User: The target is a GIY-YIG nuclease family protein from Eubacteriales.

Target sequence: MVRIRISENLILIKQEFTDKIIIDEDIENQPKGNRGIYGLFIIENDFKECAYIGKSEIISSRITNHLYKIIDGNHAVIKLNKAFLDKESKILCEFVEPVEYRFDNYYKDAQRLASRECYWIDKYQEINQCIEQVPEGRRPDKNWWNEQAKK

Starting minibinder: VDDDDAADADQARLRYYLLMRSYRMMKRGYSSPERSERTRRRIREFAASPAVGYLSPRSRRRLRAVLADL

Modelled complex:
């Protein structure tokens, strides 16, 4: 039940930083997490700016790790570290697009997920956002795909 | 006997960690007055809770020092 503990950790982070961190209900209400595309946005004076687009087999787990890095000031996207400390800014973790398992082939499902990530990165970069983004480095676990896609 | 006790300990330690980060933000001037009051309240509530029993002796000493500084 690894994902249950990760979901609890996300709730605790939200509770401690409720005035700084906003988590999309679609992320926090999914005990096993969502597969798909998520975004980290900076909210300031009602303006919403995309700072990061990512993909995950388990969005709630990935968001939790992002938030640990931001809270520690160690996130690769410097804007996020600064926004967390800025009294006028909040960070929004948003579920952007579900990308469900569709194929009986690990590589096709992984490729589809990566393709949607690229789409959303391109979309936000067209409006000069998400400029500092670096691609996520880790490939999905094939054993995890074997277990989850057959559900 | 205690998967629940292990989970409670992990939760208590995470709550402590998050509170110490909030405290440091407050002391460094990154917290609004409203957030600073909430941080002080939550530290006092945590320190009065059973969760403190899961902390190491070093963490409990740190918590006492923080309480004295609030």
């Amino acid at each position: 039940m690894v994902r249950i503990r990760i979901s609890e950790n996300l709730i605790l982070i939200k509770q401690e930083f409720t005035d700084k961190i906003i988590i999309d209900e679609d992320i926090e209400n999914q005990p096993k997490g969502n597969r798909g595309i998520y975004g980290l946005f900076i909210i300031e004076n009602d303006f919403k700016e995309c700072a990061y687009i990512g993909k995950s087999e388990i969005i709630s787990s990935r968001i939790t790790n992002h938030l640990y890095k931001i809270i520690d000031g160690n996130h690769a996207v410097i804007k996020l570290n600064k926004a967390f400390l800025d009294k006028e800014s909040k960070i929004l973790c948003e579920f952007v697009e579900p990308v469900e398992y569709r194929f009986d082939n690990y590589y096709k499902d992984a490729q589809r997920l990566a393709s949607r990530e690229c789409y959303w990165i391109d979309k936000y970069q067209e409006i000069n956002q998400c400029i500092e983004q670096v691609p996520e480095g880790r490939r999905p676990d094939k054993n995890w795909w074997n277990e989850q896609a057959k559900k | 006997v205690d998967d629940d006790d292990a989970a409670d300990a992990d939760q208590a330690r995470l709550r402590y960690y998050l509170l110490m980060r909030s405290y440091r933000m407050m002391k460094r001037g990154y917290s609004s007055p409203e957030r600073s009051e909430r941080t002080r309240r939550r530290i006092r509530e945590f320190a009065a809770s059973p969760a403190v029993g899961y902390l190491s002796p070093r963490s409990r000493r740190r918590l006492r020092a923080v309480l004295a500084d609030l």

All structures here are computed rather than measured, as is every verdict on whether a mutation helps binding, hurts it or leaves it alone.

In the binder's first helix, Q11 rests against the target's L12. What does Q11K do?

Reply: It ranks better and becomes the incumbent. K11 only grazes the target's I4, E8 and L12, so packing hardly explains the gain. A positive charge near the acidic E8 may be what helps.

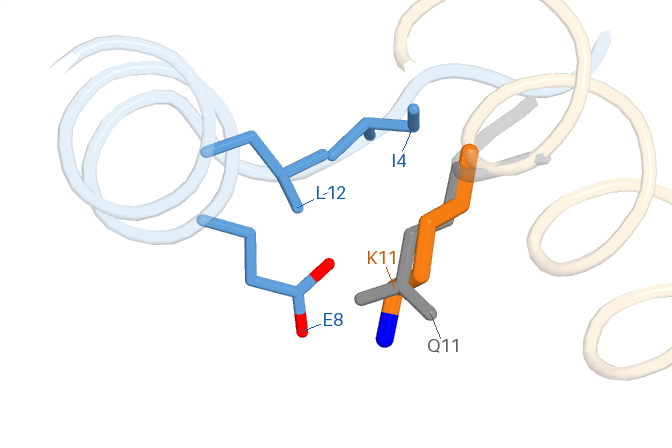
Q11K beside the target's I4, E8 and L12, with the old side chain in gray, the new one in orange and target residues in blue. Throughout, dashed lines are the polar contacts of just the one model drawn; the text goes by what most predictions agree on, which may be fewer bonds.

User: Further along that helix, Y17 hydrogen-bonds to the target's D72. How does Y17W fare?

Reply: This variant ranks far worse, and Y17 stays. The binder cannot be placed on the target with confidence, so there are no new contacts to interpret. Losing the tyrosine hydroxyl or adding bulk could matter in this sequence, but both are guesses.

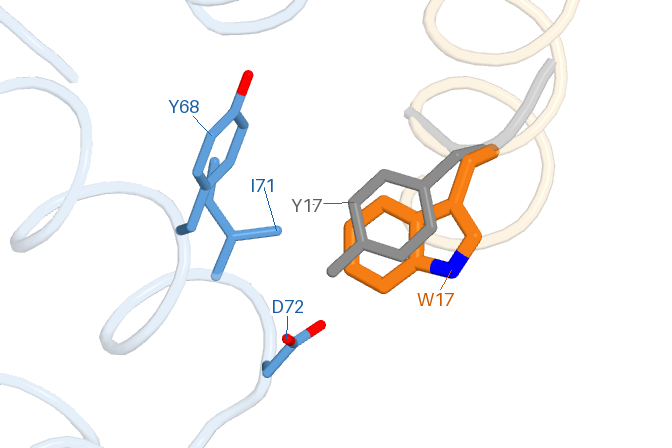
Y17W laid onto the earlier design's pose, near the target's Y68, I71 and D72.

User: L14, also in the first helix, lies against the target's N9, L12 and Y68. What about L14F?

Reply: Predicted binding is essentially unchanged, so the incumbent stands. F14 keeps those partners and reaches the target's I13, while the binder's L18 loses touch with the target's F17. The site seems to have room for a larger hydrophobic group, with the gain perhaps offset by that loss.

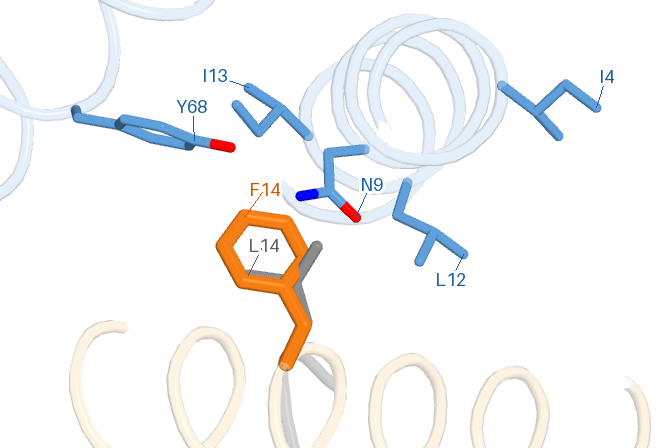
L14F among the target's I4, N9, L12, I13 and Y68.

User: Next door, the binder's R15 leans on the target's L12. What happens with R15D?

Reply: It is predicted to destabilize the complex severely and is dropped. No reliable pose emerges. Aspartate probably lacks the reach to cover L12, and it brings a negative charge toward a target helix that already carries E8 and E16.

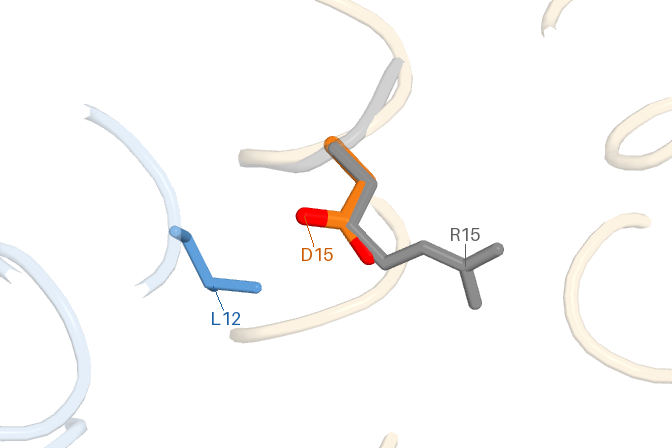
R15D laid onto the earlier design's pose, next to the target's L12.

User: The binder's loop residue Y30 touches the target's L85. R35, in the second helix, forms salt bridges with the target's E16 and D19, hydrogen-bonds to the E16 backbone and packs against F17 and D19. What if Y30I and R35K are combined?

Reply: The pair ranks much worse, and neither is kept. The binder's position becomes uncertain. Lysine retains the charge but lacks arginine's broad hydrogen-bonding head, while isoleucine replaces a flat ring with a branched chain. Either change could be responsible.

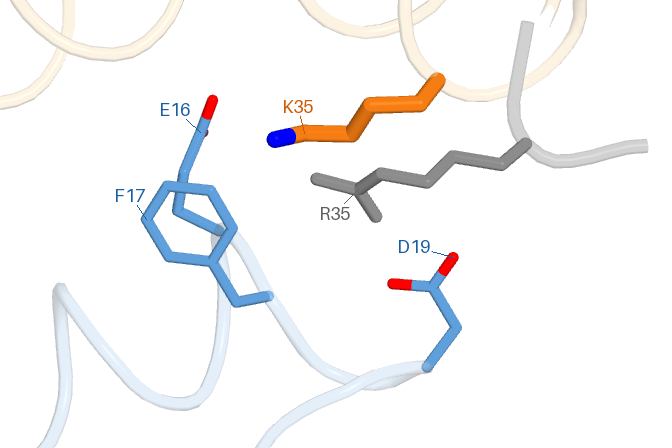
R35K with the target's E16, F17 and D19.

User: L18, in the middle of the first helix, nestles among the target's L12, I13, E16 and F17. How does L18H do?

Reply: Binding is predicted to weaken sharply, so leucine remains. There is no trustworthy pose to inspect, but this patch is largely hydrophobic, and burying a polar ring there is likely to be costly.

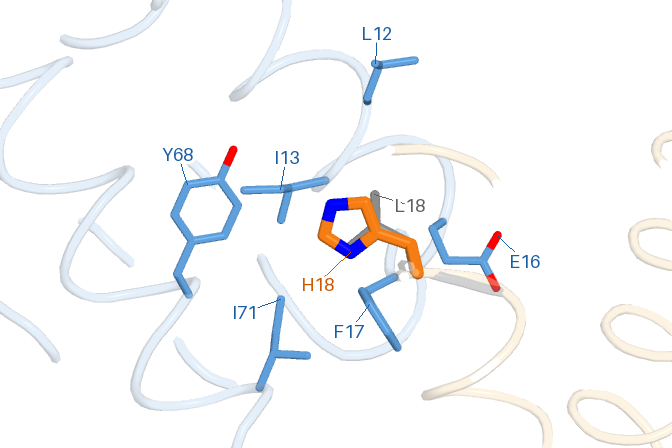
L18H laid onto the earlier design's pose, amid the target's L12, I13, E16, F17, Y68 and I71.

User: Back at the binder's R35, with its links to the target's E16, F17 and D19, what does R35Y do alone?

Reply: It ranks far below the incumbent and is discarded. The prediction settles on no dependable arrangement. Tyrosine cannot form salt bridges, which suggests that arginine's pairing with the acidic E16 and D19 helps hold the binder in place.

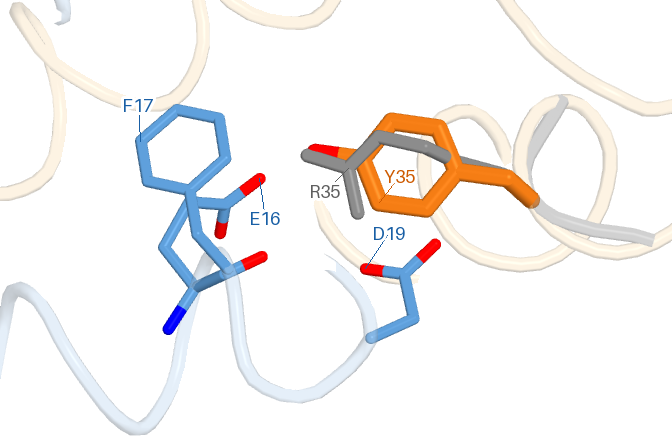
R35Y laid onto the earlier design's pose, by the target's E16, F17 and D19.

User: L19, in the binder's first helix, only brushes the target's E16. And L19I?

Reply: The ranking hardly moves, and L19 is retained. I19 is just as marginal a contact, although the binder's R42 now also packs against E16. Exchanging similar side chains at the rim of the interface appears to matter little.

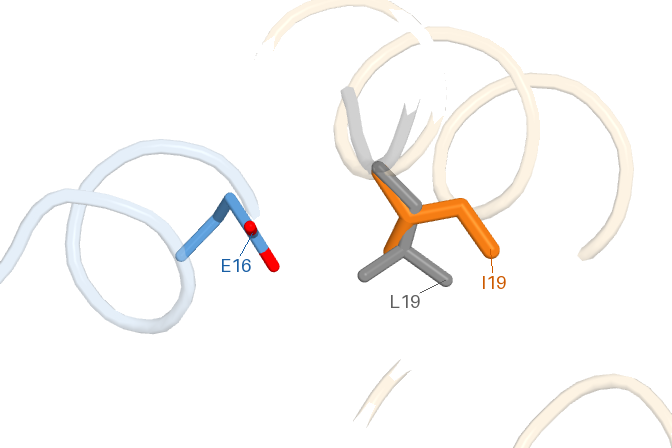
L19I near the target's E16.

User: In the binder's loop, S31 makes glancing contact with the target's K87. What comes of S31E?

Reply: A large destabilization of the complex is predicted, so serine stays. No convincing pose is found, even though glutamate might have paired with K87. The old contact does not explain so large an effect. Serine may instead support the shape of the loop leading into the second helix.

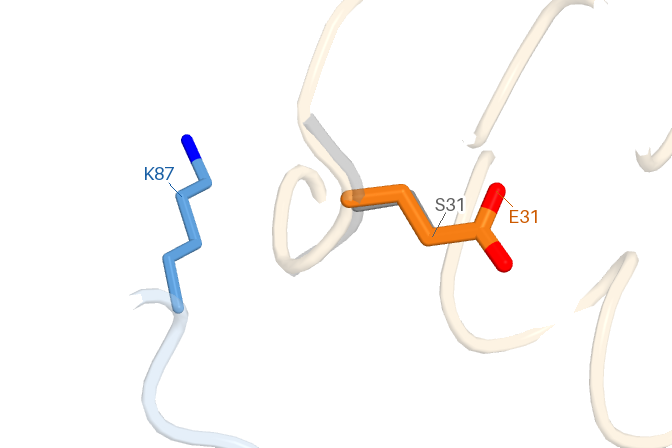
S31E laid onto the earlier design's pose, beside the target's K87.

User: What about L18Q, replacing the binder leucine that sits among the target's L12, I13, E16 and F17?

Reply: It ranks worse and is not adopted. The binder takes a different pose, in which Q18 merely skims the target's C118. Together with the histidine result, this suggests that the original patch needs a nonpolar side chain here.

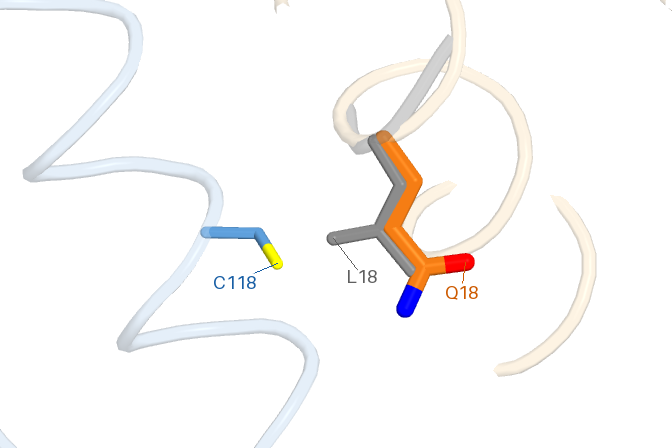
L18Q near the target's C118, with the old binder laid onto the new pose.

User: A7, early in the binder's first helix, grazes the target's V2 and I4, and the loop residue S32 grazes the target's K87. How do A7M and S32T do together?

Reply: They are predicted to strengthen binding, and both join Q11K in the new incumbent. M7 packs against the target's R5, and T32 against K87. Larger side chains plausibly firm up loose contacts at opposite ends of the interface, though the credit cannot be divided between them.

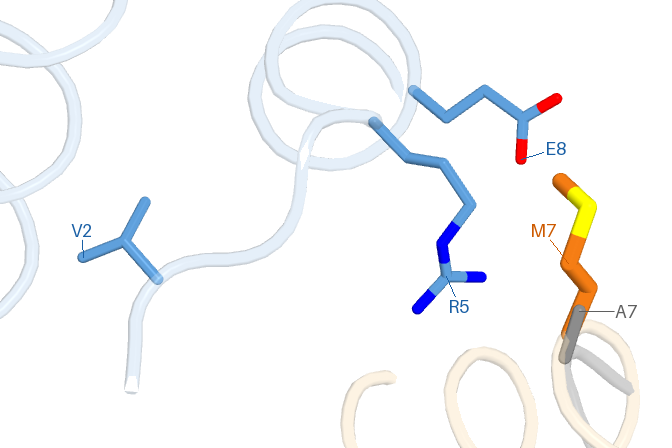
A7M with the target's V2, R5 and E8.

User: S22, in the first helix, hydrogen-bonds to the target's E16. R42, in the second, forms a salt bridge with E16 and hydrogen-bonds to the target's Q15 backbone. What is the result of S22R with R42Y?

Reply: This variant ranks far worse, leaving the incumbent in place. It yields no credible docking. Arginine may be too large for the space serine occupies, and tyrosine gives up a salt bridge. Both alter the surroundings of E16, so neither can be singled out.

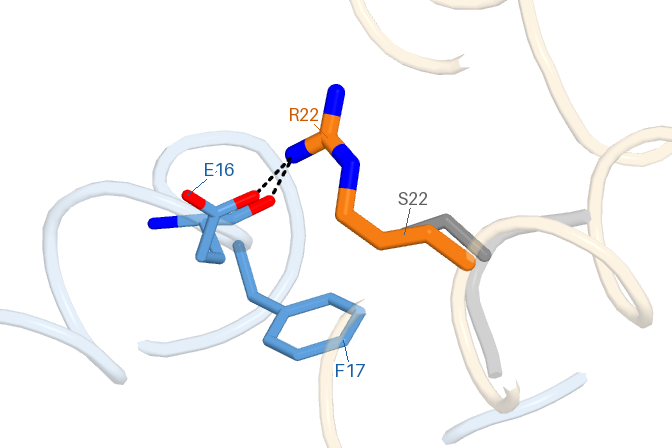
S22R facing the target's E16 and F17.

User: The binder's M7 now rests on the target's R5. Does M7L change anything?

Reply: It ranks about level, and methionine is kept. L7 packs against the target's I4 instead. This edge of the site seems to accept either hydrophobic side chain, each finding its own partner.

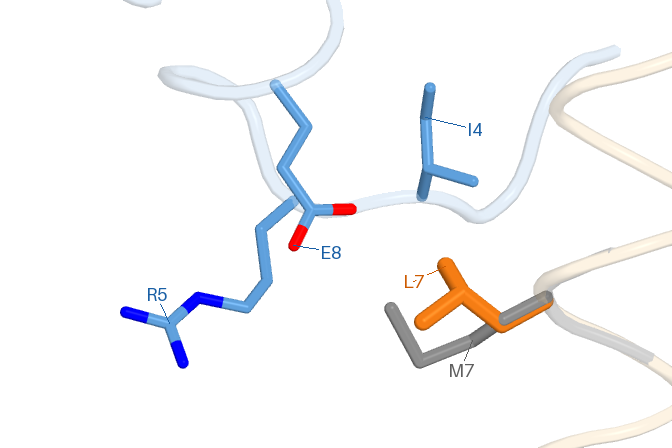
M7L alongside the target's I4, R5 and E8.

User: In the incumbent, K11 forms a salt bridge with the target's E8 and lies against L12. What does K11L do?

Reply: The mutation is predicted to weaken binding, so K11 stays. L11 touches E8 but cannot pair with its charge, and the binder's L18 loses contact with the target's F17. Lysine outranks both glutamine and leucine here, which points to a benefit from positive charge.

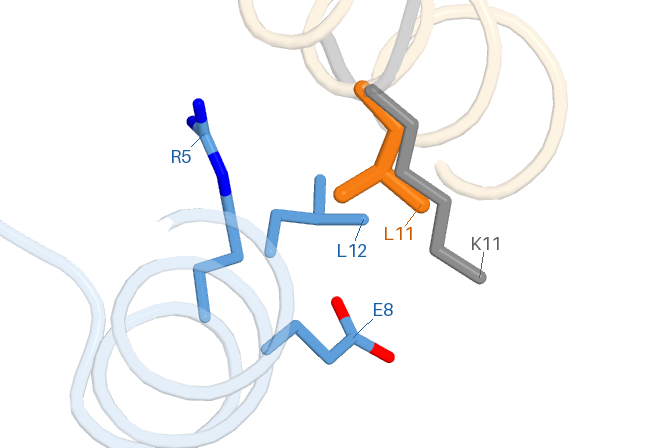
K11L near the target's R5, E8 and L12.

User: In the binder's loop, Y30 lies on the target's L85 and S31 just reaches K87. How about Y30F with S31P?

Reply: The pair ranks much worse and is set aside. Its placement on the target is unresolved. Phenylalanine removes a hydroxyl, while proline restricts the backbone. The earlier S31E result makes the loss of serine a reasonable suspect, but this variant does not isolate it.

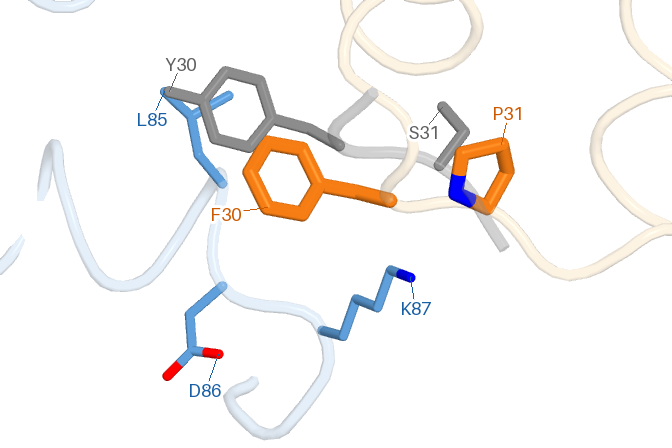
Y30F and S31P by the target's L85, D86 and K87.

User: The binder's Y17 still hydrogen-bonds to the target's D72. What does Y17W do now that M7 and T32 are present?

Reply: This time it is predicted to stabilize the complex greatly, and it enters the incumbent. W17 packs against the target's Y68, I71 and D72, so the broad indole ring probably covers this helical surface better than tyrosine does.

The earlier Y17W variant differs only in lacking A7M and S32T. Those mutations may secure the pose enough for tryptophan to pay off, or the reversal may partly reflect instability in the prediction. The local contacts do not settle it.

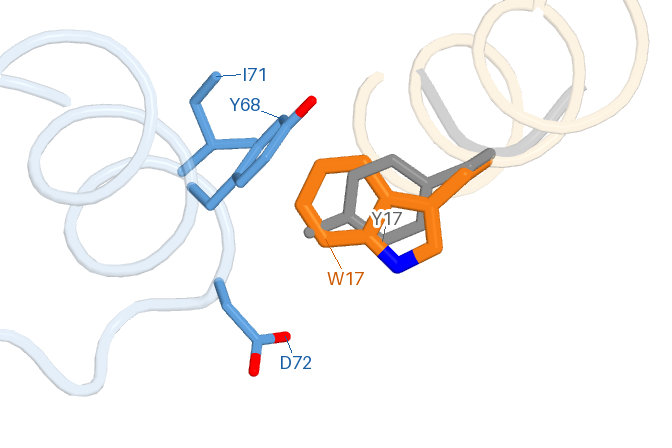
Y17W with the target's Y68, I71 and D72.

User: And Y30H, at the binder loop position that contacts the target's L85?

Reply: Predicted binding stays about the same, so Y30 remains. H30 also packs against L85, suggesting that another flat ring can do the job and that the tyrosine hydroxyl is not essential.

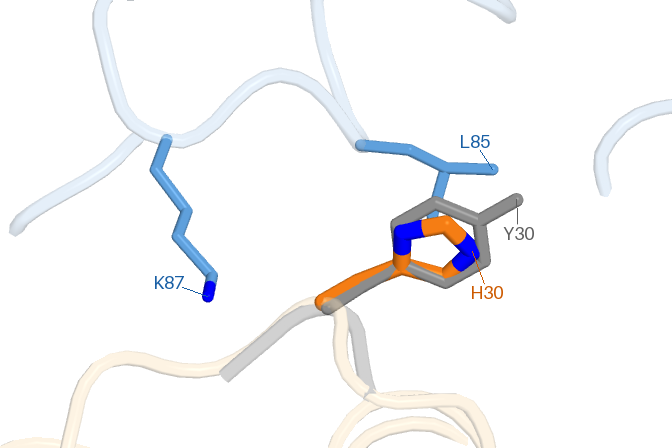
Y30H next to the target's L85 and K87.

User: Which design is best overall, and what does this target want from a binder?

Reply: The best carries A7M, Q11K, Y17W and S32T. It ranks far better than the start, and its interface is predicted with confidence.

Final sequence: VDDDDAMDADKARLRYWLLMRSYRMMKRGYSTPERSERTRRRIREFAASPAVGYLSPRSRRRLRAVLADL

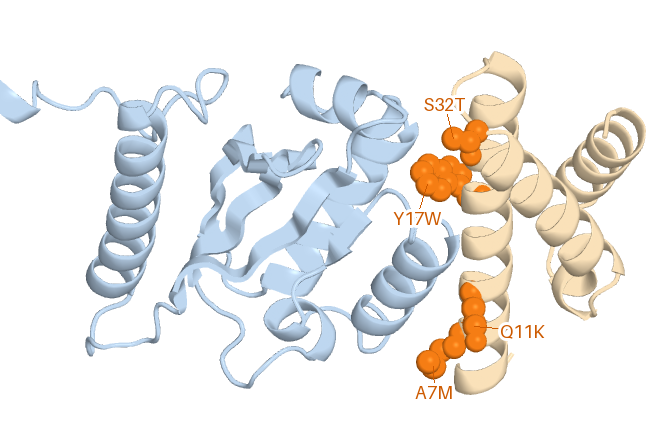
The whole final complex, with the target in pale blue, the binder in pale orange and the side chains that differ from the start as orange spheres.

The predictions favor a hydrophobic face on the binder's first helix. L18 sits among the target's L12, I13, E16 and F17, with leucine or phenylalanine at binder position 14 beside it. Tryptophan at 17 covers the target's Y68 and I71, though it helps only in the background containing M7 and T32. The binder's M25, never varied, meets the target's F84 and L85.

Around that face, they favor positive side chains opposite the target's acids. The binder's R35, R38 and R42 engage the target's E16 and D19, with binder S22 adding a hydrogen bond to E16. The binder's R21 and R24 pair with the target's D72. Of these arginines, only R35 is tested alone. Lysine is preferred at binder position 11, near the target's E8, although their salt bridge is absent from the final model.

At the edges, the binder does well with methionine or leucine at 7, tyrosine or histidine at 30, and serine at 31 followed by threonine. The changes to avoid, according to the predictions, are polar residues at binder position 18, aspartate in place of R15, and replacement of S31 or R35.